# Reading a helical binding site on a cyclic nucleotide-binding domain

The target is a cyclic nucleotide-binding domain-containing protein from Chloroflexota, and the sequence shown may be only one domain of it. Domains of this family typically sense small messengers such as cAMP.

Target sequence: MVTIDSLRRVEILIGLTDAQLARVAAISQEKVYNAGEIIVREREPSTEIYIIHSGSTEVQLSGTRVTAETLAAPGPQAIISLGQGQVFGEMALIDRGPRSATVCCKVDGTQVYVLRRDDFIQLCEQDTDIGYKVMHNLAADLSFKLRHSNLSWDSG

The site is mostly helical. Its greasy centre includes the target's I121, C124, V134, M135, L138, A139, L142 and L146. Charged residues line the edges: R117, D118 and E125 on one side, K145 and R147 on the other. A loop carrying L93, D95 and R99 lies nearby.

The binder is a 64-residue minibinder whose three helices are joined by short loops. At the start, F35 and F36 on helix 2 lay against the greasy centre, L25 on helix 1 and L54 on helix 3 covered neighbouring parts, and E60 paired with the target's R147.

Starting binder: GSEEKPSKEEYIEMLKILEEIAKKLGMSLSFVEWFFIEMGQKHPEAFRKNLEILKEAYEEMKKQ

Both the structures and the outcomes below are computed, not measured: a model predicts each interface and estimates how binding changes. Each mutant is compared with the template, meaning the best design so far.

## K24E and H43N

The K24E, H43N mutant showed essentially unchanged predicted binding, and the template stayed as it was. On helix 1, K24 had rested on the target's L146 and hydrogen-bonded to N150; E24 kept only a faint contact with L146. In the loop after helix 2, H43 had covered T128, Y132 and M135, while the smaller N43 just grazed T128 and Y132. Perhaps neither original side chain contributed much to the predicted affinity.

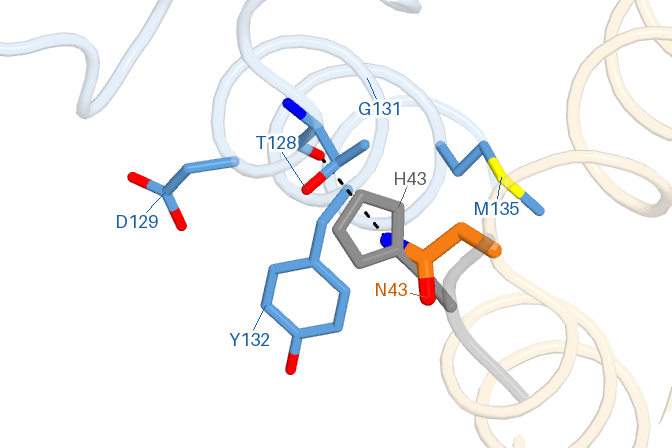
The H43N edit near the target's T128, Y132 and M135, with the old side chain in gray, the new one in orange and target residues in blue. In every panel, a dashed line is a polar contact in that particular model; a bond that most other predictions lack is treated as absent in the text.

## L25Y and F35W

Seemingly, the L25Y, F35W mutant's affinity was far lower than the template's, by prediction, so the template was kept. L25 had sat against the target's K145 and L146, and F35 had filled the greasy centre between I121, C124, V134, M135 and L138. The model could not place either new side chain reliably. Both edits added bulk, which may have been hard to fit, but the pair cannot say which one mattered more.

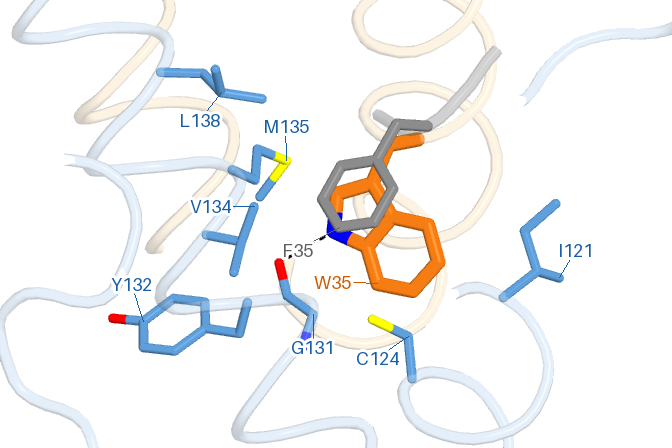
The F35W edit among the target's I121, C124, V134, M135 and L138.

## I21M and S30E

With I21M and S30E together, predicted binding went down, and the template did not change. M21, on helix 1, still touched the target's L146 and added L142. At the start of helix 2, S30 had made only a slight contact with R99, and E30 made no steady one. Y58 also lost its contact with L146. The contacts at the edited positions do not clearly explain the drop.

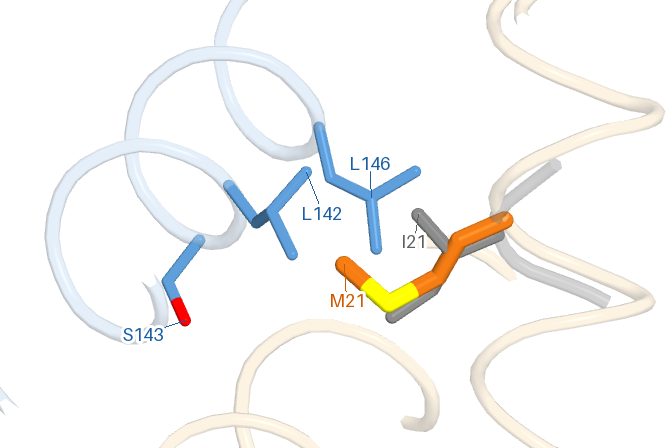
The I21M edit beside the target's L142 and L146.

## W34E and A57G

Tagged W34E, A57G, this binder was predicted to bind the target less readily, so the template was retained. On helix 2, W34 had lain against the target's I121. E34 instead formed a salt bridge with R117, but it also sat close to D118, a like charge. On helix 3, A57 had touched S143, and G57 kept only weak contacts. Repulsion from D118 may have offset the new salt bridge, though the A57G edit clouds that reading.

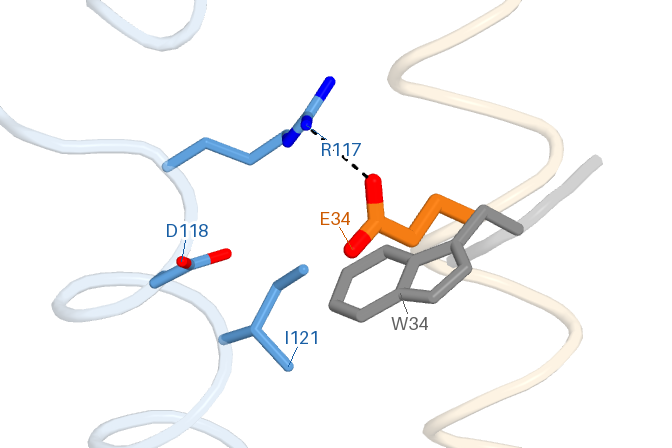
The W34E edit near the target's R117, D118 and I121.

## S28D and E38R

The S28D, E38R double substitution enhanced predicted affinity for the target, and the mutant became the new template. S28, in the loop before helix 2, had brushed the target's R96 and R99; D28 showed no steady contact here. E38, on helix 2, had touched nothing steadily, whereas R38 reached I121 and formed a salt bridge with E125. H43 also gained a hydrogen bond to the backbone of C124. The opposite charges of R38 and E125 offer a likely reason, but S28D was not tested alone.

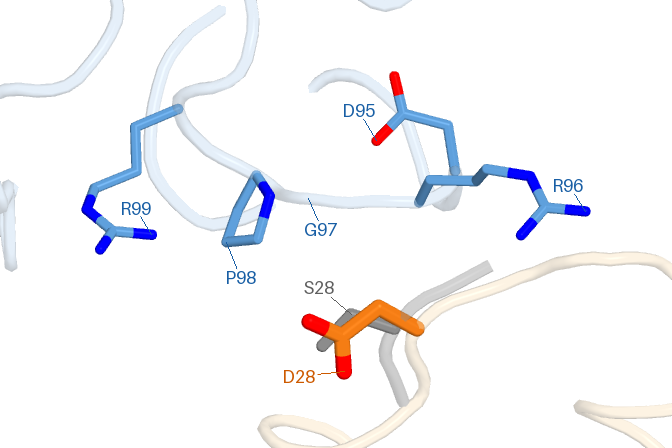
The S28D edit beside the target loop containing D95, R96 and R99.

## M39L and L54W

Where M39L and L54W were made, this binder's predicted affinity fell steeply, and the template stayed in place. M39, on helix 2, had covered the target's C124, E125 and M135; L54, on helix 3, had covered A139 and L142. Neither replacement could be positioned with confidence. The much larger W54 may have crowded its surroundings, but M39L changed at the same time, so the blame cannot be divided.

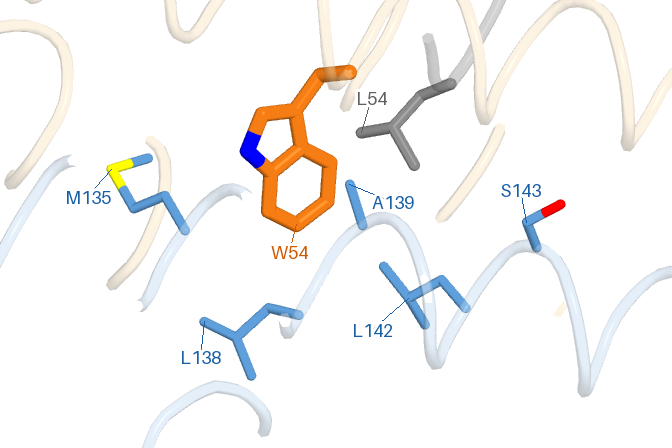
The L54W edit near the target's A139 and L142.

## L25N and L54I

The L25N, L54I mutant showed about the same predicted binding as the template, which was not replaced. N25 gave up L25's contacts with the target's K145 and L146 for faint ones with L146 and W153. I54 kept both of L54's partners, A139 and L142. N50 meanwhile gained a hydrogen bond to H136. I54 is close to leucine in size and greasiness, which probably explains why its contacts survived.

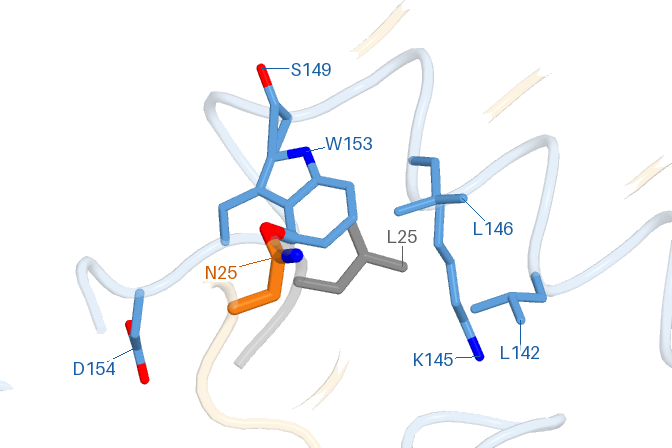
The L25N edit near the target's K145, L146 and W153.

## F35I and A57F

Seemingly, the F35I, A57F mutant's affinity was much lower than the template's, again by prediction, and the template was unchanged. F35 had been in contact with the target's I121, C124, V134, M135 and L138, and A57 with S143. Neither I35 nor F57 had a dependable position in the model. One edit removed an aromatic ring from the greasy centre and the other put one in place of a tiny side chain; either could have been costly.

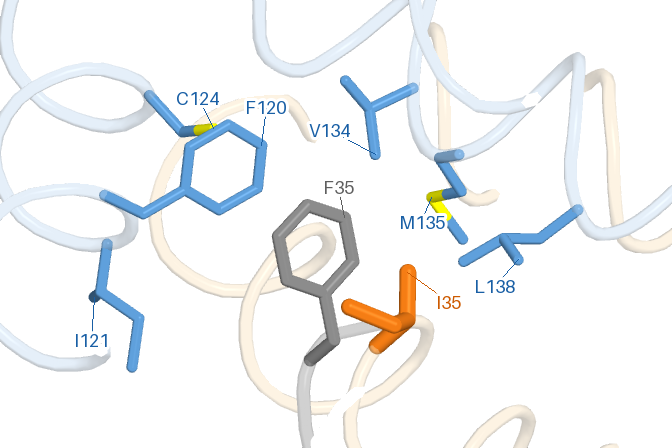
The F35I edit among the target's I121, C124, V134, M135 and L138.

## K24L and F36S

With K24L and F36S, predicted binding went down, and the template was kept. L24 held on to K24's contact with the target's L146. F36, on helix 2, had covered M135 and L138, but S36 reached nothing steadily. N50 gained a hydrogen bond to the backbone of M135. Serine is small and polar, so the loss of greasy contact at 36 is a plausible cause, although K24L was present too.

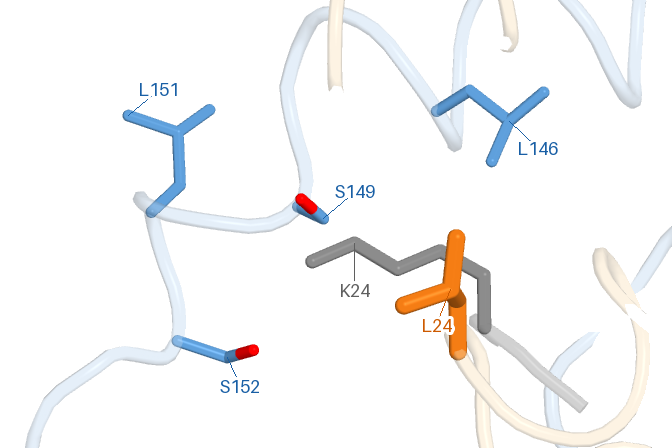
The K24L edit beside the target's L146.

## L25H and M27V

Tagged L25H, M27V, the binder was predicted to bind less readily than the template, which therefore stood. H25 left the target's K145 and L146 for S149 and W153, with a hydrogen bond to W153. In the loop before helix 2, M27 had touched I94 and L142, while V27 touched W153. D28 formed a salt bridge with R99, yet L29 lost L142. The new polar contacts may not have made up for the greasy ones given up.

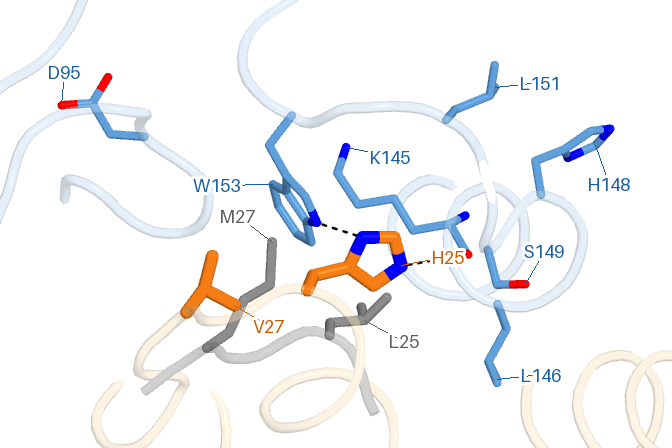
The L25H and M27V edits near the target's K145, L146, S149 and W153.

## F47M and I53L

The F47M, I53L double substitution was roughly neutral for predicted affinity, and the template remained. Both positions are on helix 3. F47 had only grazed the target's M135, while M47 made a fuller contact with it. I53 had lightly touched H136, A139 and S143, and L53 kept just H136 and S143. These are swaps between greasy side chains at lightly used positions, which fits the small effect.

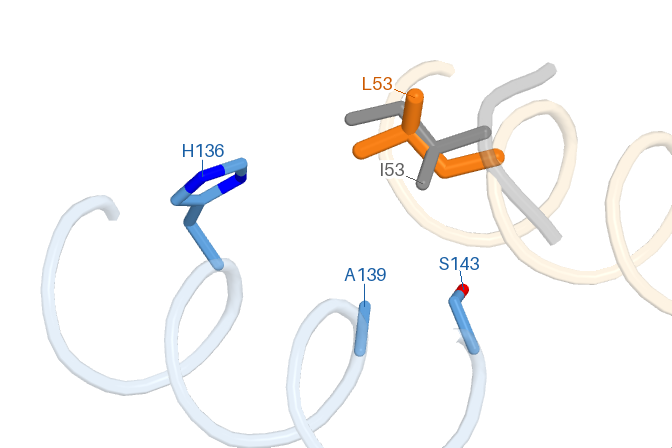
The I53L edit near the target's H136, A139 and S143.

## W34E and M61F

Where W34E and M61F were made, this binder's predicted affinity climbed, and the mutant became the new template. E34 replaced W34's contacts with the target's R117 and I121 by a salt bridge with R117, still close to D118. At the end of helix 3, F61 kept M61's contact with L146. R38 now also paired with D118. W34E had appeared earlier in a losing pair, before R38 was present; R38 may ease the repulsion from D118, but the partner edits differed too.

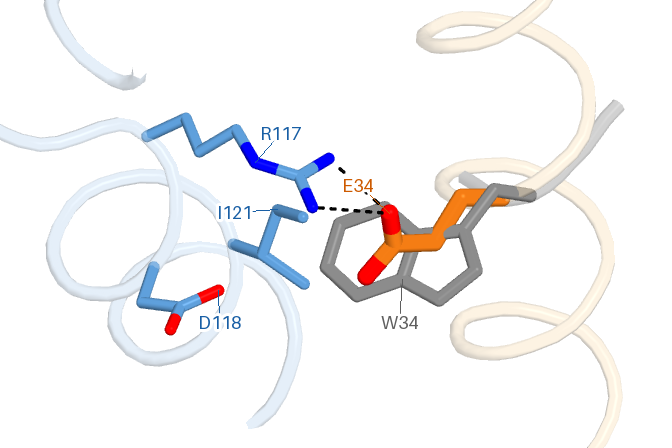
The W34E edit near the target's R117, D118 and I121.

## V32L and E34R

The V32L, E34R mutant showed reduced predicted binding, so the template was not changed. On helix 2, V32 had lightly touched the target's L93 and L142, and L32 made fuller contacts with L138 and L142. R34 replaced a salt bridge with R117 by a like charge beside it, and R38 lost its salt bridge with D118. Repulsion between R34 and R117 is a reasonable suspect, though V32L was not separated from it.

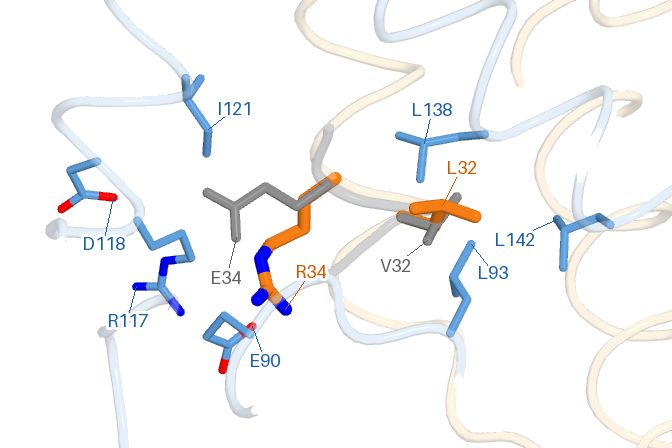
The V32L and E34R edits near the target's L93, R117, D118, L138 and L142.

## M27E and F36L

Seemingly, the M27E, F36L mutant's affinity was far below the template's, as predicted, and the template held. M27 had covered the target's L93, L142 and K145; E27 lost these and sat near D95, a like charge. L36 kept M135 but lost L138. L25 also lost its contact with L146. Placing a negative charge near D95 probably hurt, but F36L may have contributed.

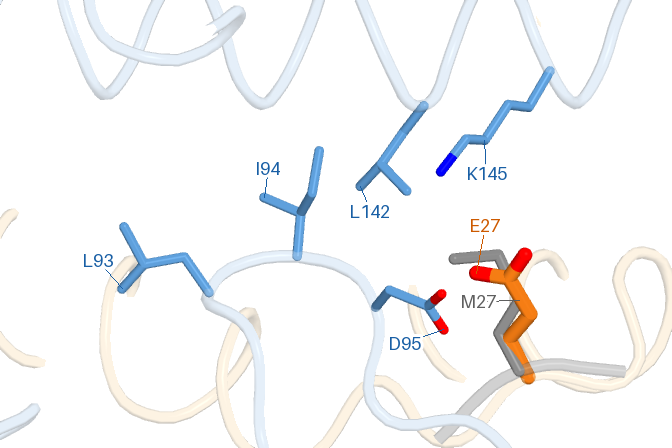
The M27E edit near the target's L93, D95, L142 and K145.

## H43V and E60Q

With H43V and E60Q, predicted binding stayed about level, and the template was retained. V43 lost H43's hydrogen bond to the backbone of the target's C124 and most of its contact with T128 and Y132. On helix 3, uncharged Q60 could not keep E60's salt bridge with R147. Elsewhere, the backbone of S30 gained a hydrogen bond to R117, and E34 touched I121. Those gains may have balanced the losses.

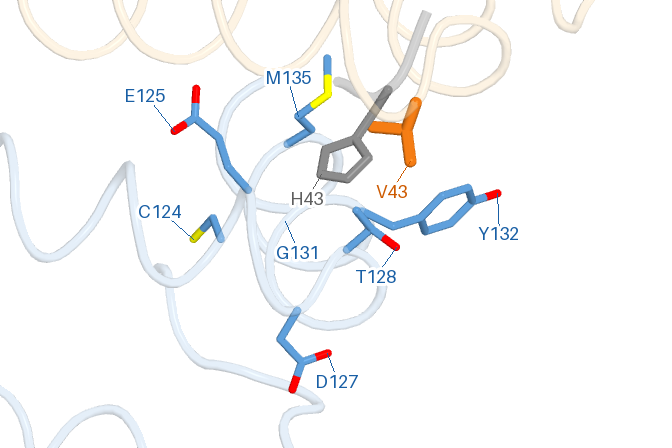
The H43V edit near the target's C124, T128 and Y132.

## F35V and F36W

Tagged F35V, F36W, the binder was predicted to bind far less readily, and the template stayed. V35 touched only the target's L138, having lost C124, V134 and M135. W36 kept M135 but traded L138 for A139. R38's salt bridge with D118 and H43's hydrogen bond to the C124 backbone also disappeared. Valine is probably too small to fill the space F35 occupied, though W36 could share the blame.

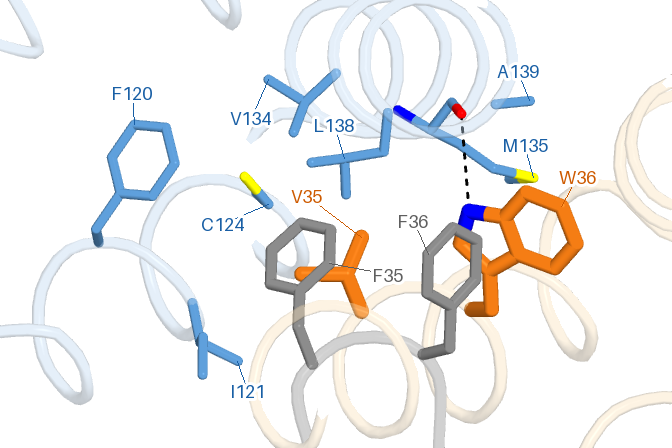
The F35V and F36W edits near the target's C124, V134, M135, L138 and A139.

## F35Y and E45K

The F35Y, E45K double substitution reduced predicted affinity, and the template was left as it was. Y35 kept all of F35's contacts, with the target's C124, V134, M135 and L138, and added a hydrogen bond to the backbone of G131. At the start of helix 3, E45 had only skimmed Y132, and K45 made no steady contact. The contacts at 35 do not explain the drop; the loss of R38's salt bridge with D118 and H43's hydrogen bond to C124 might.

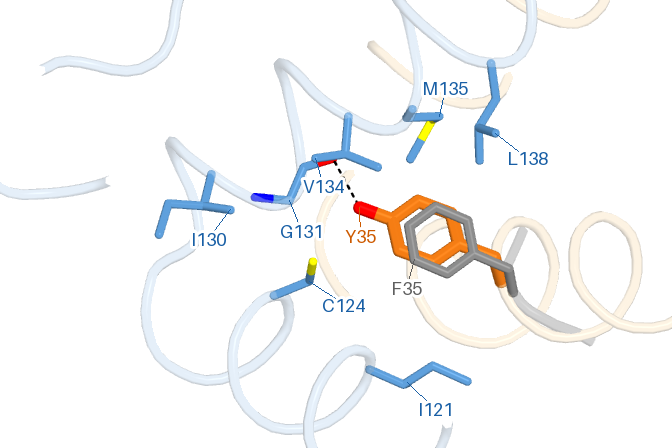
The F35Y edit near the target's C124, G131, V134, M135 and L138.

## The best design

The last template, and so the overall best, carried S28D, E38R, W34E and M61F. It was predicted to bind far better than the start.

Final binder: GSEEKPSKEEYIEMLKILEEIAKKLGMDLSFVEEFFIRMGQKHPEAFRKNLEILKEAYEEFKKQ

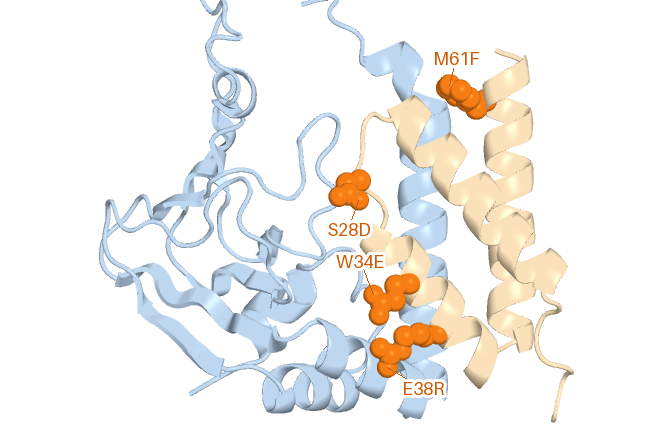
The whole final complex, with the target in pale blue, the binder in pale orange and the side chains that differ from the start as orange spheres.

## What this target wants from a binder

The predictions favor phenylalanine at 35 and 36, facing the target's greasy centre around M135 and L138. Every mutant that changed either position fell, whether the replacement was smaller, larger or more polar. Each also carried a second change, so the cost of any single edit remains uncertain.

Around that centre, the predictions favor charges matched to the target's own. R38 can pair with E125 and D118, and E34 with R117. E34 did well only with R38 already present, while R34, beside R117, came with a loss. D28 can pair with R99 in the final model, but its own contribution was never isolated.

A greasy side chain is the safer choice at 27, where both valine and glutamate accompanied losses, the larger one with glutamate. At 54, isoleucine was tolerated in place of leucine, while tryptophan appeared in a much weaker pair. F61 preserves contact with L146. Alanine at 57 looks preferable, since both glycine and phenylalanine came with losses.

Position 43 appears forgiving, as both asparagine and valine left predicted binding about level. Position 25 is less clear: asparagine was tolerated, but histidine and tyrosine came in weaker pairs.

Things to avoid, then, are like charges near R117 or D95, small or polar replacements at 36, and bulky additions where the fit is already close. Testing these edits singly would show which lessons hold.